User: The target is the DUF4367 domain-containing protein from Sutcliffiella horikoshii.

Target sequence: MKKIRIYMLCIVFTFSFSFVVKANYTSEEFQESLFEIGYKSIYEAINEGNEHFNQEIALPVQLPPVAFTHSFGRFDNLDGDVNDKYDIEYVNKDTPQNHYKISIQPVKYGMDFRDNHIDQKIKLDDGNEAIYSTKAVNGFNLLVFERDKFQYILSVDKRISDIATSDILVEIANSIK

Starting minibinder: DVLETASEVLWWIAQFIIASYEEKPDKLSGKRVTKEQAKELAKAAEALEKDPESEENYEKLKRLLKEILRN

The two are predicted to dock like this:
């Protein structure tokens, strides 16, 4: 049996976490917890990144077909040119498995995916090849593709992968204009 | 409990950061996320996973994420 990251245990942990007595947590308090760690509105994050790269980043216009209560963005701008990226999160305060993430970064600084992490290669409408992975990030399934020298990573929580399937992620990728 | 939901979201953000470091540990990730930060993040995430009611573990994870995600 291969060494397994704690991803599967983390899924079980999430269920166990749900069994604890729940308290009221306002939408405002939840939102503030994400702002406190450096997230902001998607609009603000996109504007920061577009100014940094001196171009307008293209975004998908579709979402996975599950409910979200909050969305957040940030633009990472580290010292030097490394790890500059857009980071967009869609979450549900009341349904934690409803988690969708868009990461966009220059291909030259993008994530490399080992062959044994690639479950499927899928051709997009623009002719570019996407890879689908269930193994690269603990707790997430990913669709990874390039557009205009940017690497896009669409990520969904594994627990909703029966709804947010690879076909759904491909449809979202193809919605980028 | 409010901590449970927020903790789960923070834990997911942490997993993505850890995976990014594991894919690029000595190139680009080192300037944003050091080896020591990645280790602390993984340890904090594991601690919260094992004791999800711990406010101390939640606050530690949140503090680490705040430091890493600071612009």
């Amino acid at each position: 049996m291969k060494k397994i990251r704690i991803y599967m245990l983390c899924i079980v942990f999430t269920f166990s976490f749900s069994f604890v007595v729940k308290a009221n947590y306002t939408s405002e308090e939840f939102q503030e917890s994400l702002f406190e760690i450096g997230y902001k509105s998607i609009y603000e994050a996109i504007n920061e990144g577009n100014e940094h790269f001196n171009q307008e980043i293209a975004l998908p216009v579709q979402l996975p077909p599950v409910a979200f209560t909050h969305s957040f963005g940030r633009f990472d701008n580290l010292d030097g040119d490394v790890n500059d990226k857009y980071d967009i999160e869609y979450v549900n305060k009341d349904t934690p498995q409803n988690h969708y993430k868009i990461s966009i970064q220059p291909v030259k600084y993008g994530m490399d995916f080992r062959d044994n992490h690639i479950d499927q290669k899928i051709k997009l409408d623009d002719g570019n090849e996407a890879i689908y992975s269930t193994k690269a990030v603990n707790g997430f399934n990913l669709l990874v593709f390039e557009r205009d020298k940017f690497q896009y990573i669409l990520s969904v929580d594994k627990r909703i992968s029966d709804i947010a399937t690879s076909d759904i992620l491909v449809e979202i990728a193809n919605s980028i204009k | 409990d409010v901590l449970e939901t927020a903790s789960e979201v923070l834990w997911w953000i942490a997993q993505f950061i850890i995976a990014s470091y594991e894919e690029k540990p000595d190139k680009l990730s080192g300037k944003r996320v050091t080896k020591e930060q990645a280790k602390e993040l993984a340890k904090a995430a594991e601690a919260l996973e094992k004791d999800p009611e711990s406010e101390e573990n939640y606050e530690k994870l949140k503090r680490l994420l705040k430091e890493i995600l600071r612009n």

Reply: All structures and binding outcomes here are computed predictions, untested by experiment.

User: True or false: with T5D, L48R and K62E, the binder is predicted to bind less well than the starting design, our first reference.

Reply: False; it is predicted to bind about as well. In helix 1, T5D trades contacts with target F30 and K93 for target P96. In helix 3, K62E loses a salt bridge to target E36 but hydrogen-bonds to target S33. Binder position 48 has no steady contact either way.

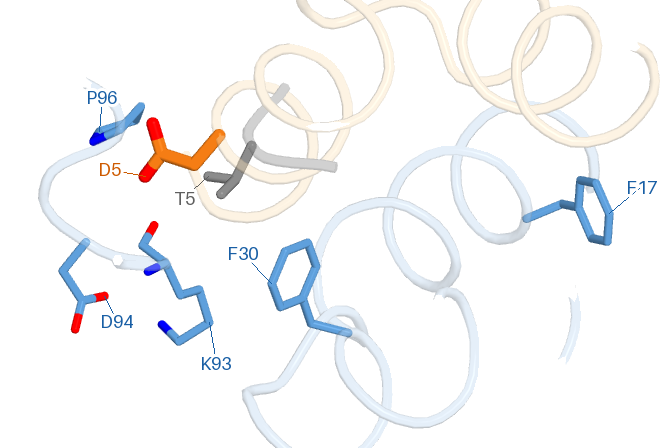
T5D near target F30, K93 and P96, with the old side chain gray, the new one orange and target residues blue. Throughout, dashed lines are the polar contacts of just the one model drawn; only those that persist from model to model count as bonds in the text.

User: Is predicted binding lower or higher after E8H?

Reply: Neither; essentially the same. Histidine still rests against target P96 but gives up the salt bridge to target R159, suggesting that this charge pair contributes little.

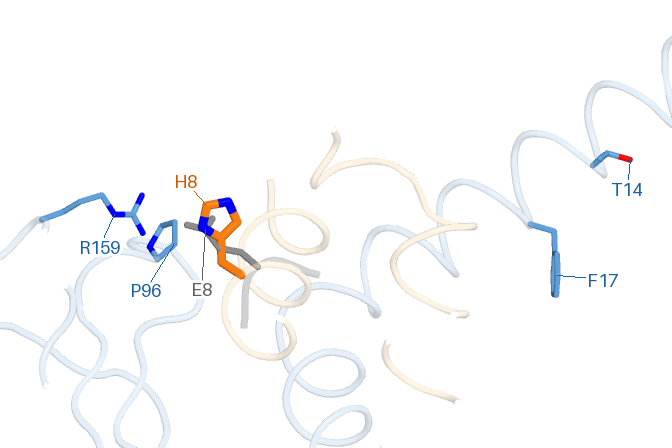
E8H beside target P96 and R159.

User: Would L48I, P52W and L69Y be expected to raise or lower binding?

Reply: Neither; they would likely leave it unchanged. In helix 3, L69Y keeps the packing against target I37 and R74, though its backbone hydrogen bond to the latter disappears. The other mutations make no lasting contact.

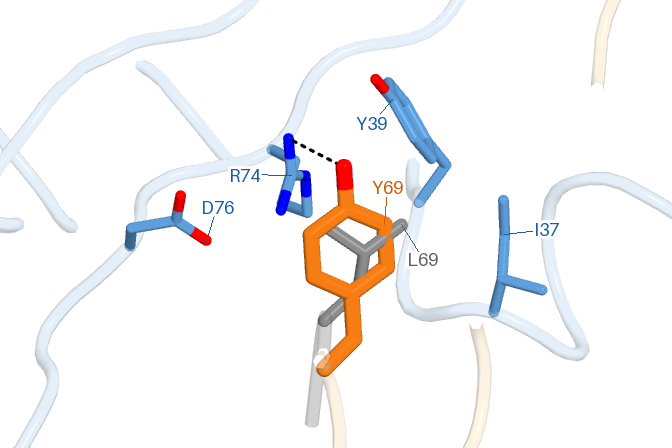
L69Y with target I37, Y39 and R74.

User: True or false: L10K, F16L, R32K and N71D weaken predicted binding.

Reply: True, by a wide margin. In the reference, binder F16 lies against target K101 and V137, binder R32 meets target L78, and binder N71 hydrogen-bonds to target R74 and F75. L10K adds charge near the target's hydrophobic I37. The variant cannot be placed reliably, so the cause is unresolved.

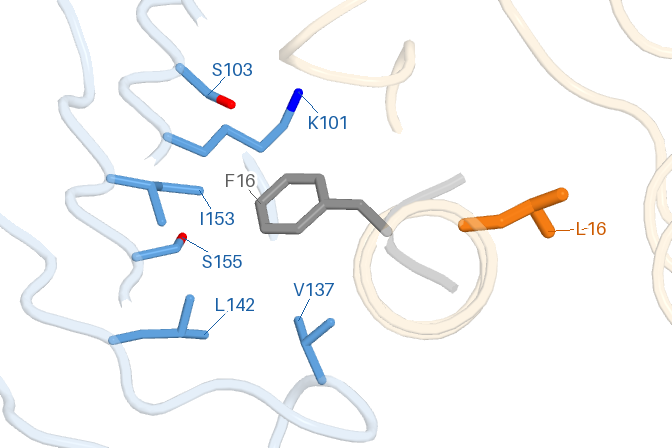
F16L laid onto the reference pose, near target K101, V137 and I153.

User: Is modelled binding lower or higher after E8R, E49K and K50A?

Reply: Neither; about the same. E8R keeps contact with target P96 while putting a positive charge beside target R159, so even charge reversal seems tolerated here. The two helix 2 positions have no steady partners.

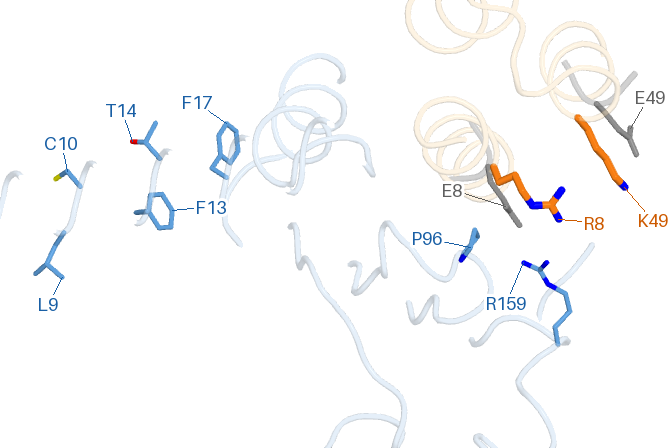
E8R and E49K, with target residues including F17, P96 and R159.

User: Relative to the reference, would W11Y be expected to raise or lower binding?

Reply: Neither, most likely. The helix 1 tryptophan only grazes target N138, and tyrosine makes no consistent contact, so there is probably little to lose.

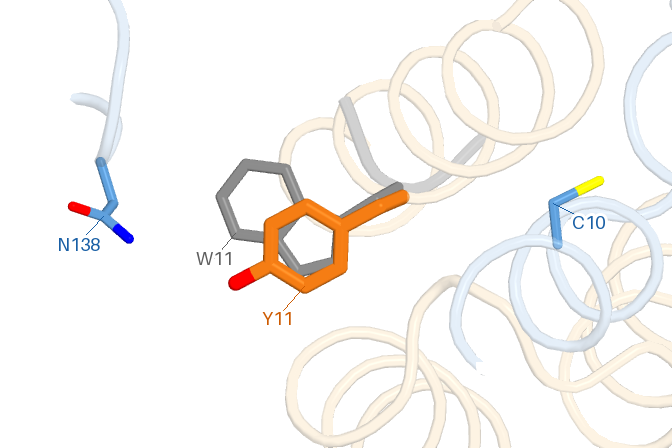
W11Y with target C10 and N138.

User: True or false: with F16Y, K31Q and R32F, predicted binding falls below the reference.

Reply: True, it is predicted to bind less well. F16Y adds a hydroxyl to the ring lying against target K101 and V137, while the loop mutations remove positive charges near target L78. The new binding arrangement is too uncertain to show which matters.

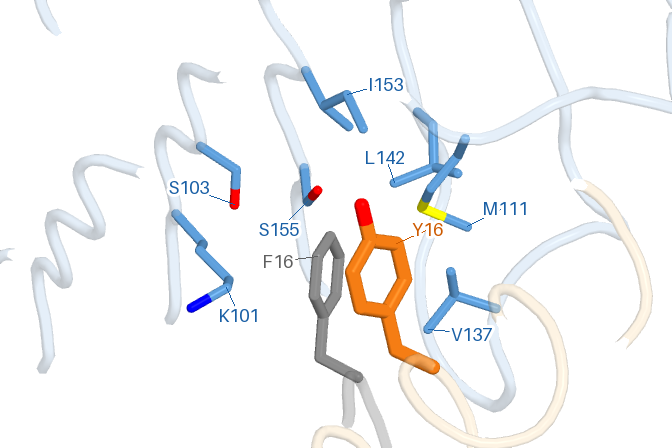
F16Y superimposed on the reference pose, near target K101, V137 and I153.

User: Is predicted binding lower or higher after W12K?

Reply: Much higher, and this becomes the reference. The helix 1 tryptophan sits against target H99 and F140. Lysine keeps both contacts, adds a salt bridge to target D157, and hydrogen-bonds to target H99 and the backbone of target P96. Its hydrocarbon stem plausibly preserves the packing while its charged tip finds polar partners, outweighing any repulsion from nearby target R159.

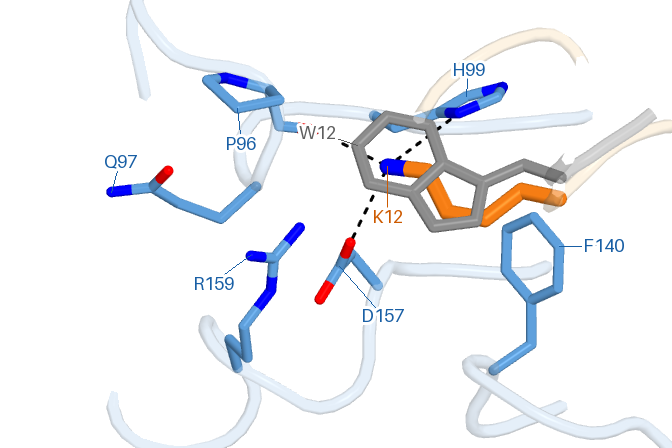
W12K among target P96, H99, F140, D157 and R159.

User: Would K24R be expected to raise or lower binding?

Reply: Neither; it would likely stay level. The loop lysine only brushes target D112, whereas arginine forms a salt bridge with it and contacts target G110 and M111. The contacts do not explain why this brings no gain.

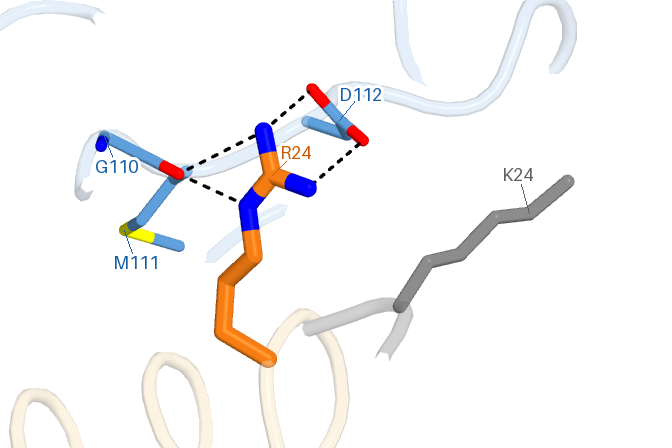
K24R near target G110, M111 and D112, with the old binder laid onto the new pose.

User: True or false: E8K, F16N and R32K reduce predicted binding.

Reply: True, and sharply. F16N keeps target K101 but loses target V137 and I153, a hydrophobic patch that may suit a polar amide poorly. E8K replaces the salt bridge to target R159 with neighbouring like charges, and R32K loses target L78 and a salt bridge to target D76. The trial does not separate these effects.

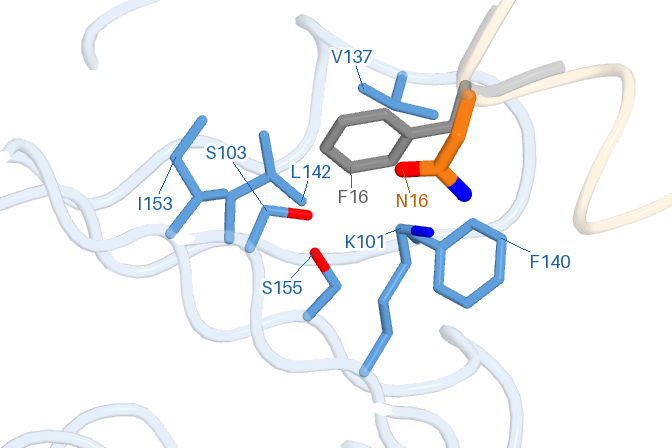
F16N with target K101, V137, F140 and I153.

User: Is computed binding lower or higher after E8S, G30P and R70M?

Reply: Higher, and all three carry into the new reference. In helix 3, R70M replaces a barely engaged arginine with a methionine that settles against target I37 and G38, plausibly extending the hydrophobic contact. E8S drops the salt bridge to target R159. G30P stays at the fringe near target N83 and might stiffen the loop. None can be credited alone.

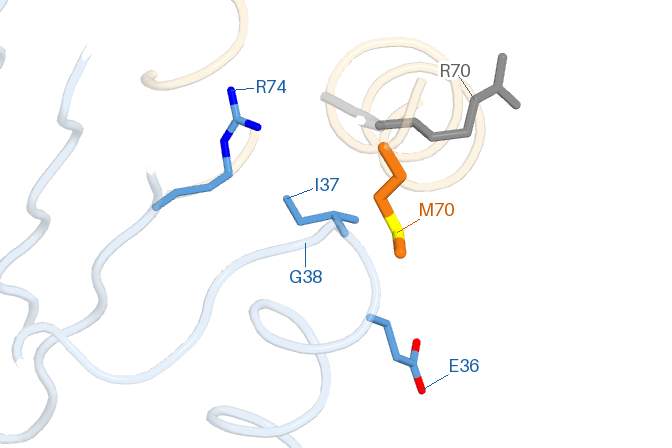
R70M beside target I37, G38 and R74.

User: Would Q15D, E23Y, L28I and R32E be expected to raise or lower binding?

Reply: Neither, most likely. E23Y exchanges a salt bridge to target R114 for broad contacts that include target M111, H117 and A136. R32E switches its salt bridge from target D76 to target K85, Q15D keeps the hydrogen bond to target N138, and L28I stays peripheral. Losses elsewhere, including binder K12's hydrogen bond to target P96, may offset the gains.

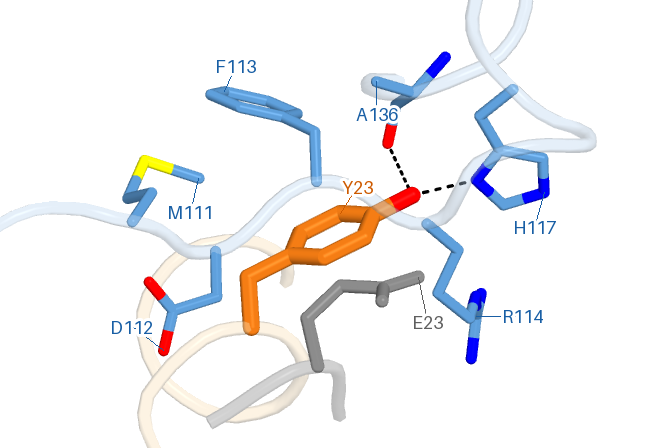
E23Y among target M111, R114, H117 and A136.

User: True or false: with S20Y, the modelled binder no longer binds as well as the reference.

Reply: False; it is predicted to bind just as well. The helix 1 serine hardly reaches target M111. Tyrosine spans target K85, Q105 and M111 and hydrogen-bonds to the glutamine, yet the added reach brings no clear benefit, and the reference stands.

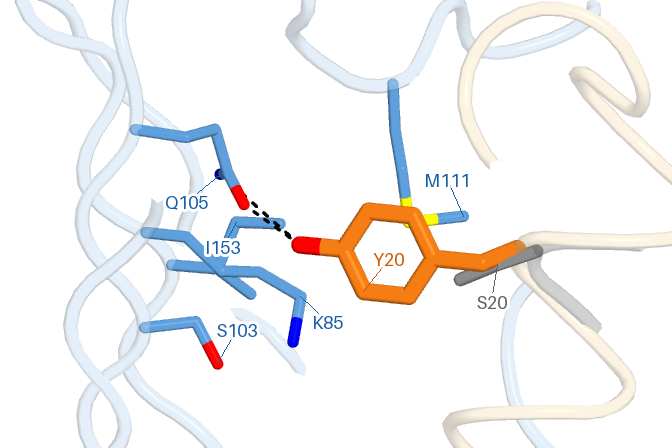
S20Y with target K85, Q105 and M111.

User: Is predicted binding lower or higher after A6L, F16V, S20Y and N71Q?

Reply: Higher, making this the reference. A6L keeps target F30 and extends to target S33. F16V retains target K101 and F140 while releasing target V137 and I153. Binder Y20 now hydrogen-bonds to the backbone of target Y109 and leans on target M111, and N71Q remains marginal. Since S20Y alone is neutral, the gain presumably needs at least one of its companions.

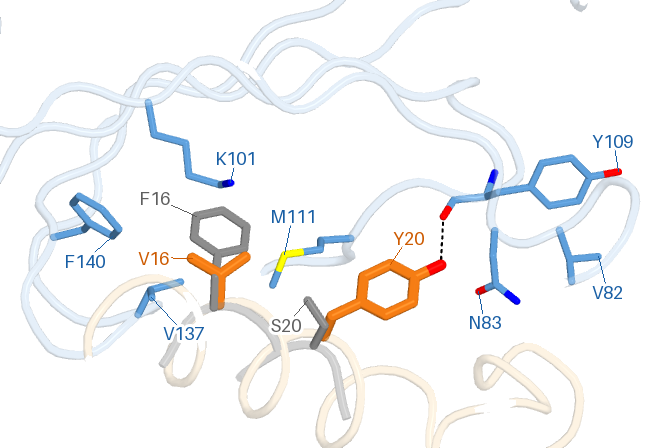
F16V and S20Y near target K101, Y109, M111 and F140.

User: Would T5E, Y20L, E23I and R32V be expected to raise or lower binding?

Reply: Lower it greatly, most likely. In the reference, binder T5 nestles among target F30, K93 and P96, where a longer, charged glutamate may fit badly. Y20L removes the hydroxyl available for bonding to target Y109, while E23I and R32V remove charges near target M111 and L78, respectively. No dependable pose emerges, so any explanation is tentative.

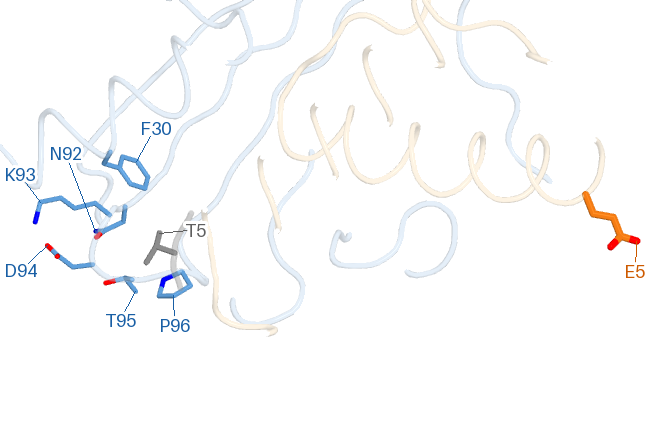
T5E laid onto the reference pose, near target F30, K93 and P96.

User: True or false: E4R, A19I, Y20W and E23R weaken predicted binding.

Reply: False; it stays about the same. Y20W loses the hydrogen bond to target Y109 but spreads across target K85, Q105, G110 and M111. A19I and E23R also meet target M111, though E23R brings like charge near target R114. E4R only skims target P96. The gains and costs may cancel.

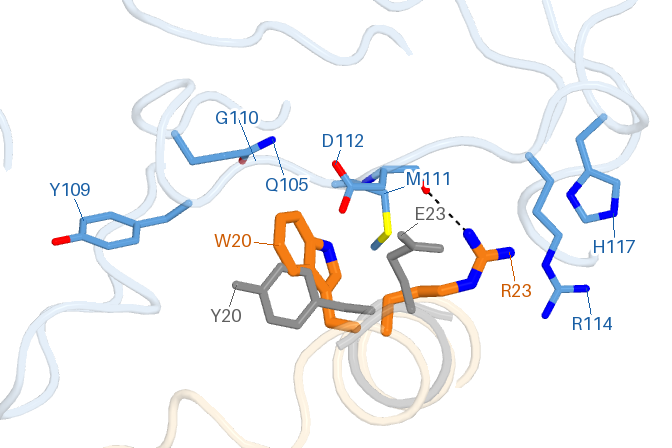
Y20W and E23R with target Q105, Y109, M111 and R114.

User: Is modelled binding lower or higher after W11T?

Reply: Neither; essentially the same. In this reference the tryptophan lies against target N138 and G139. Threonine loses both contacts, which suggests they are dispensable.

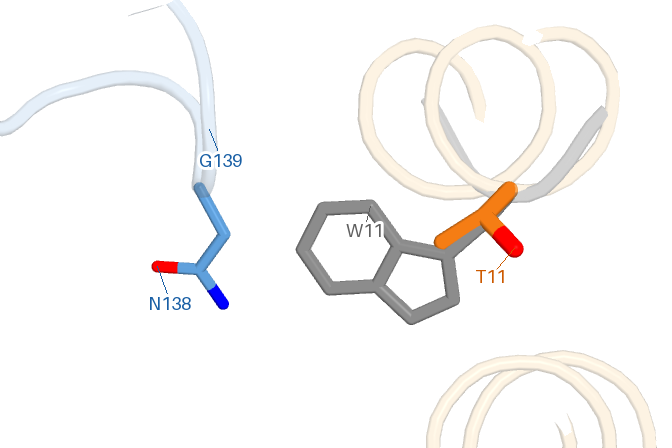
W11T beside target N138 and G139.

User: Which design is best overall?

Reply: The one carrying A6L, E8S, W12K, F16V, S20Y, G30P, R70M and N71Q. It is predicted to bind far better than the start, with a confidently modelled interface.

Final sequence: DVLETLSSVLWKIAQVIIAYYEEKPDKLSPKRVTKEQAKELAKAAEALEKDPESEENYEKLKRLLKEILMQ

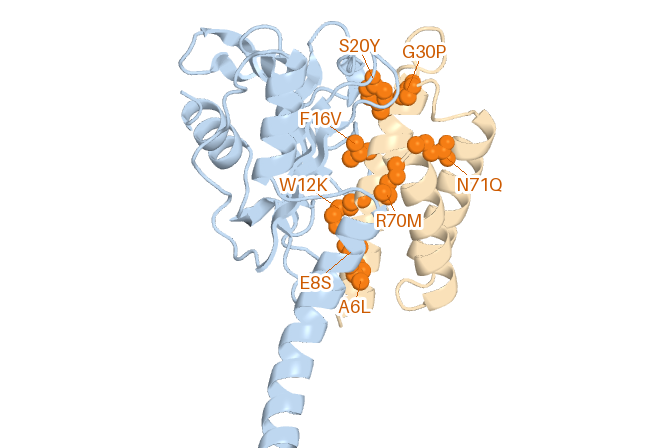
The final complex, with the target pale blue, the binder pale orange and side chains that differ from the start as orange spheres.

User: What does this target want from a binder?

Reply: The predictions most clearly favor lysine at binder position 12, lying along target H99 and F140 and pairing with target D157. Around it, helix 1 supplies T5 and L6 against target F30, and nonpolar V9 and I13 against target V91 and Y39. Binder V16 meets target K101 and F140, and an aromatic ring at binder position 20 covers target M111. From helix 3, the favored designs gather hydrophobic L65, L69 and M70 around target I37. Support for these choices comes from modelled contacts and grouped mutations, so it is less direct.

Binder positions 8 and 11 tolerate varied side chains, and extra contacts from positions 23 and 24 bring no evident predicted gain. The predictions disfavor the combinations containing F16L, F16Y, F16N, or T5E with Y20L. Each also changes binder R32, so the cautious course is to keep threonine at 5, valine at 16, tyrosine at 20 and arginine at 32.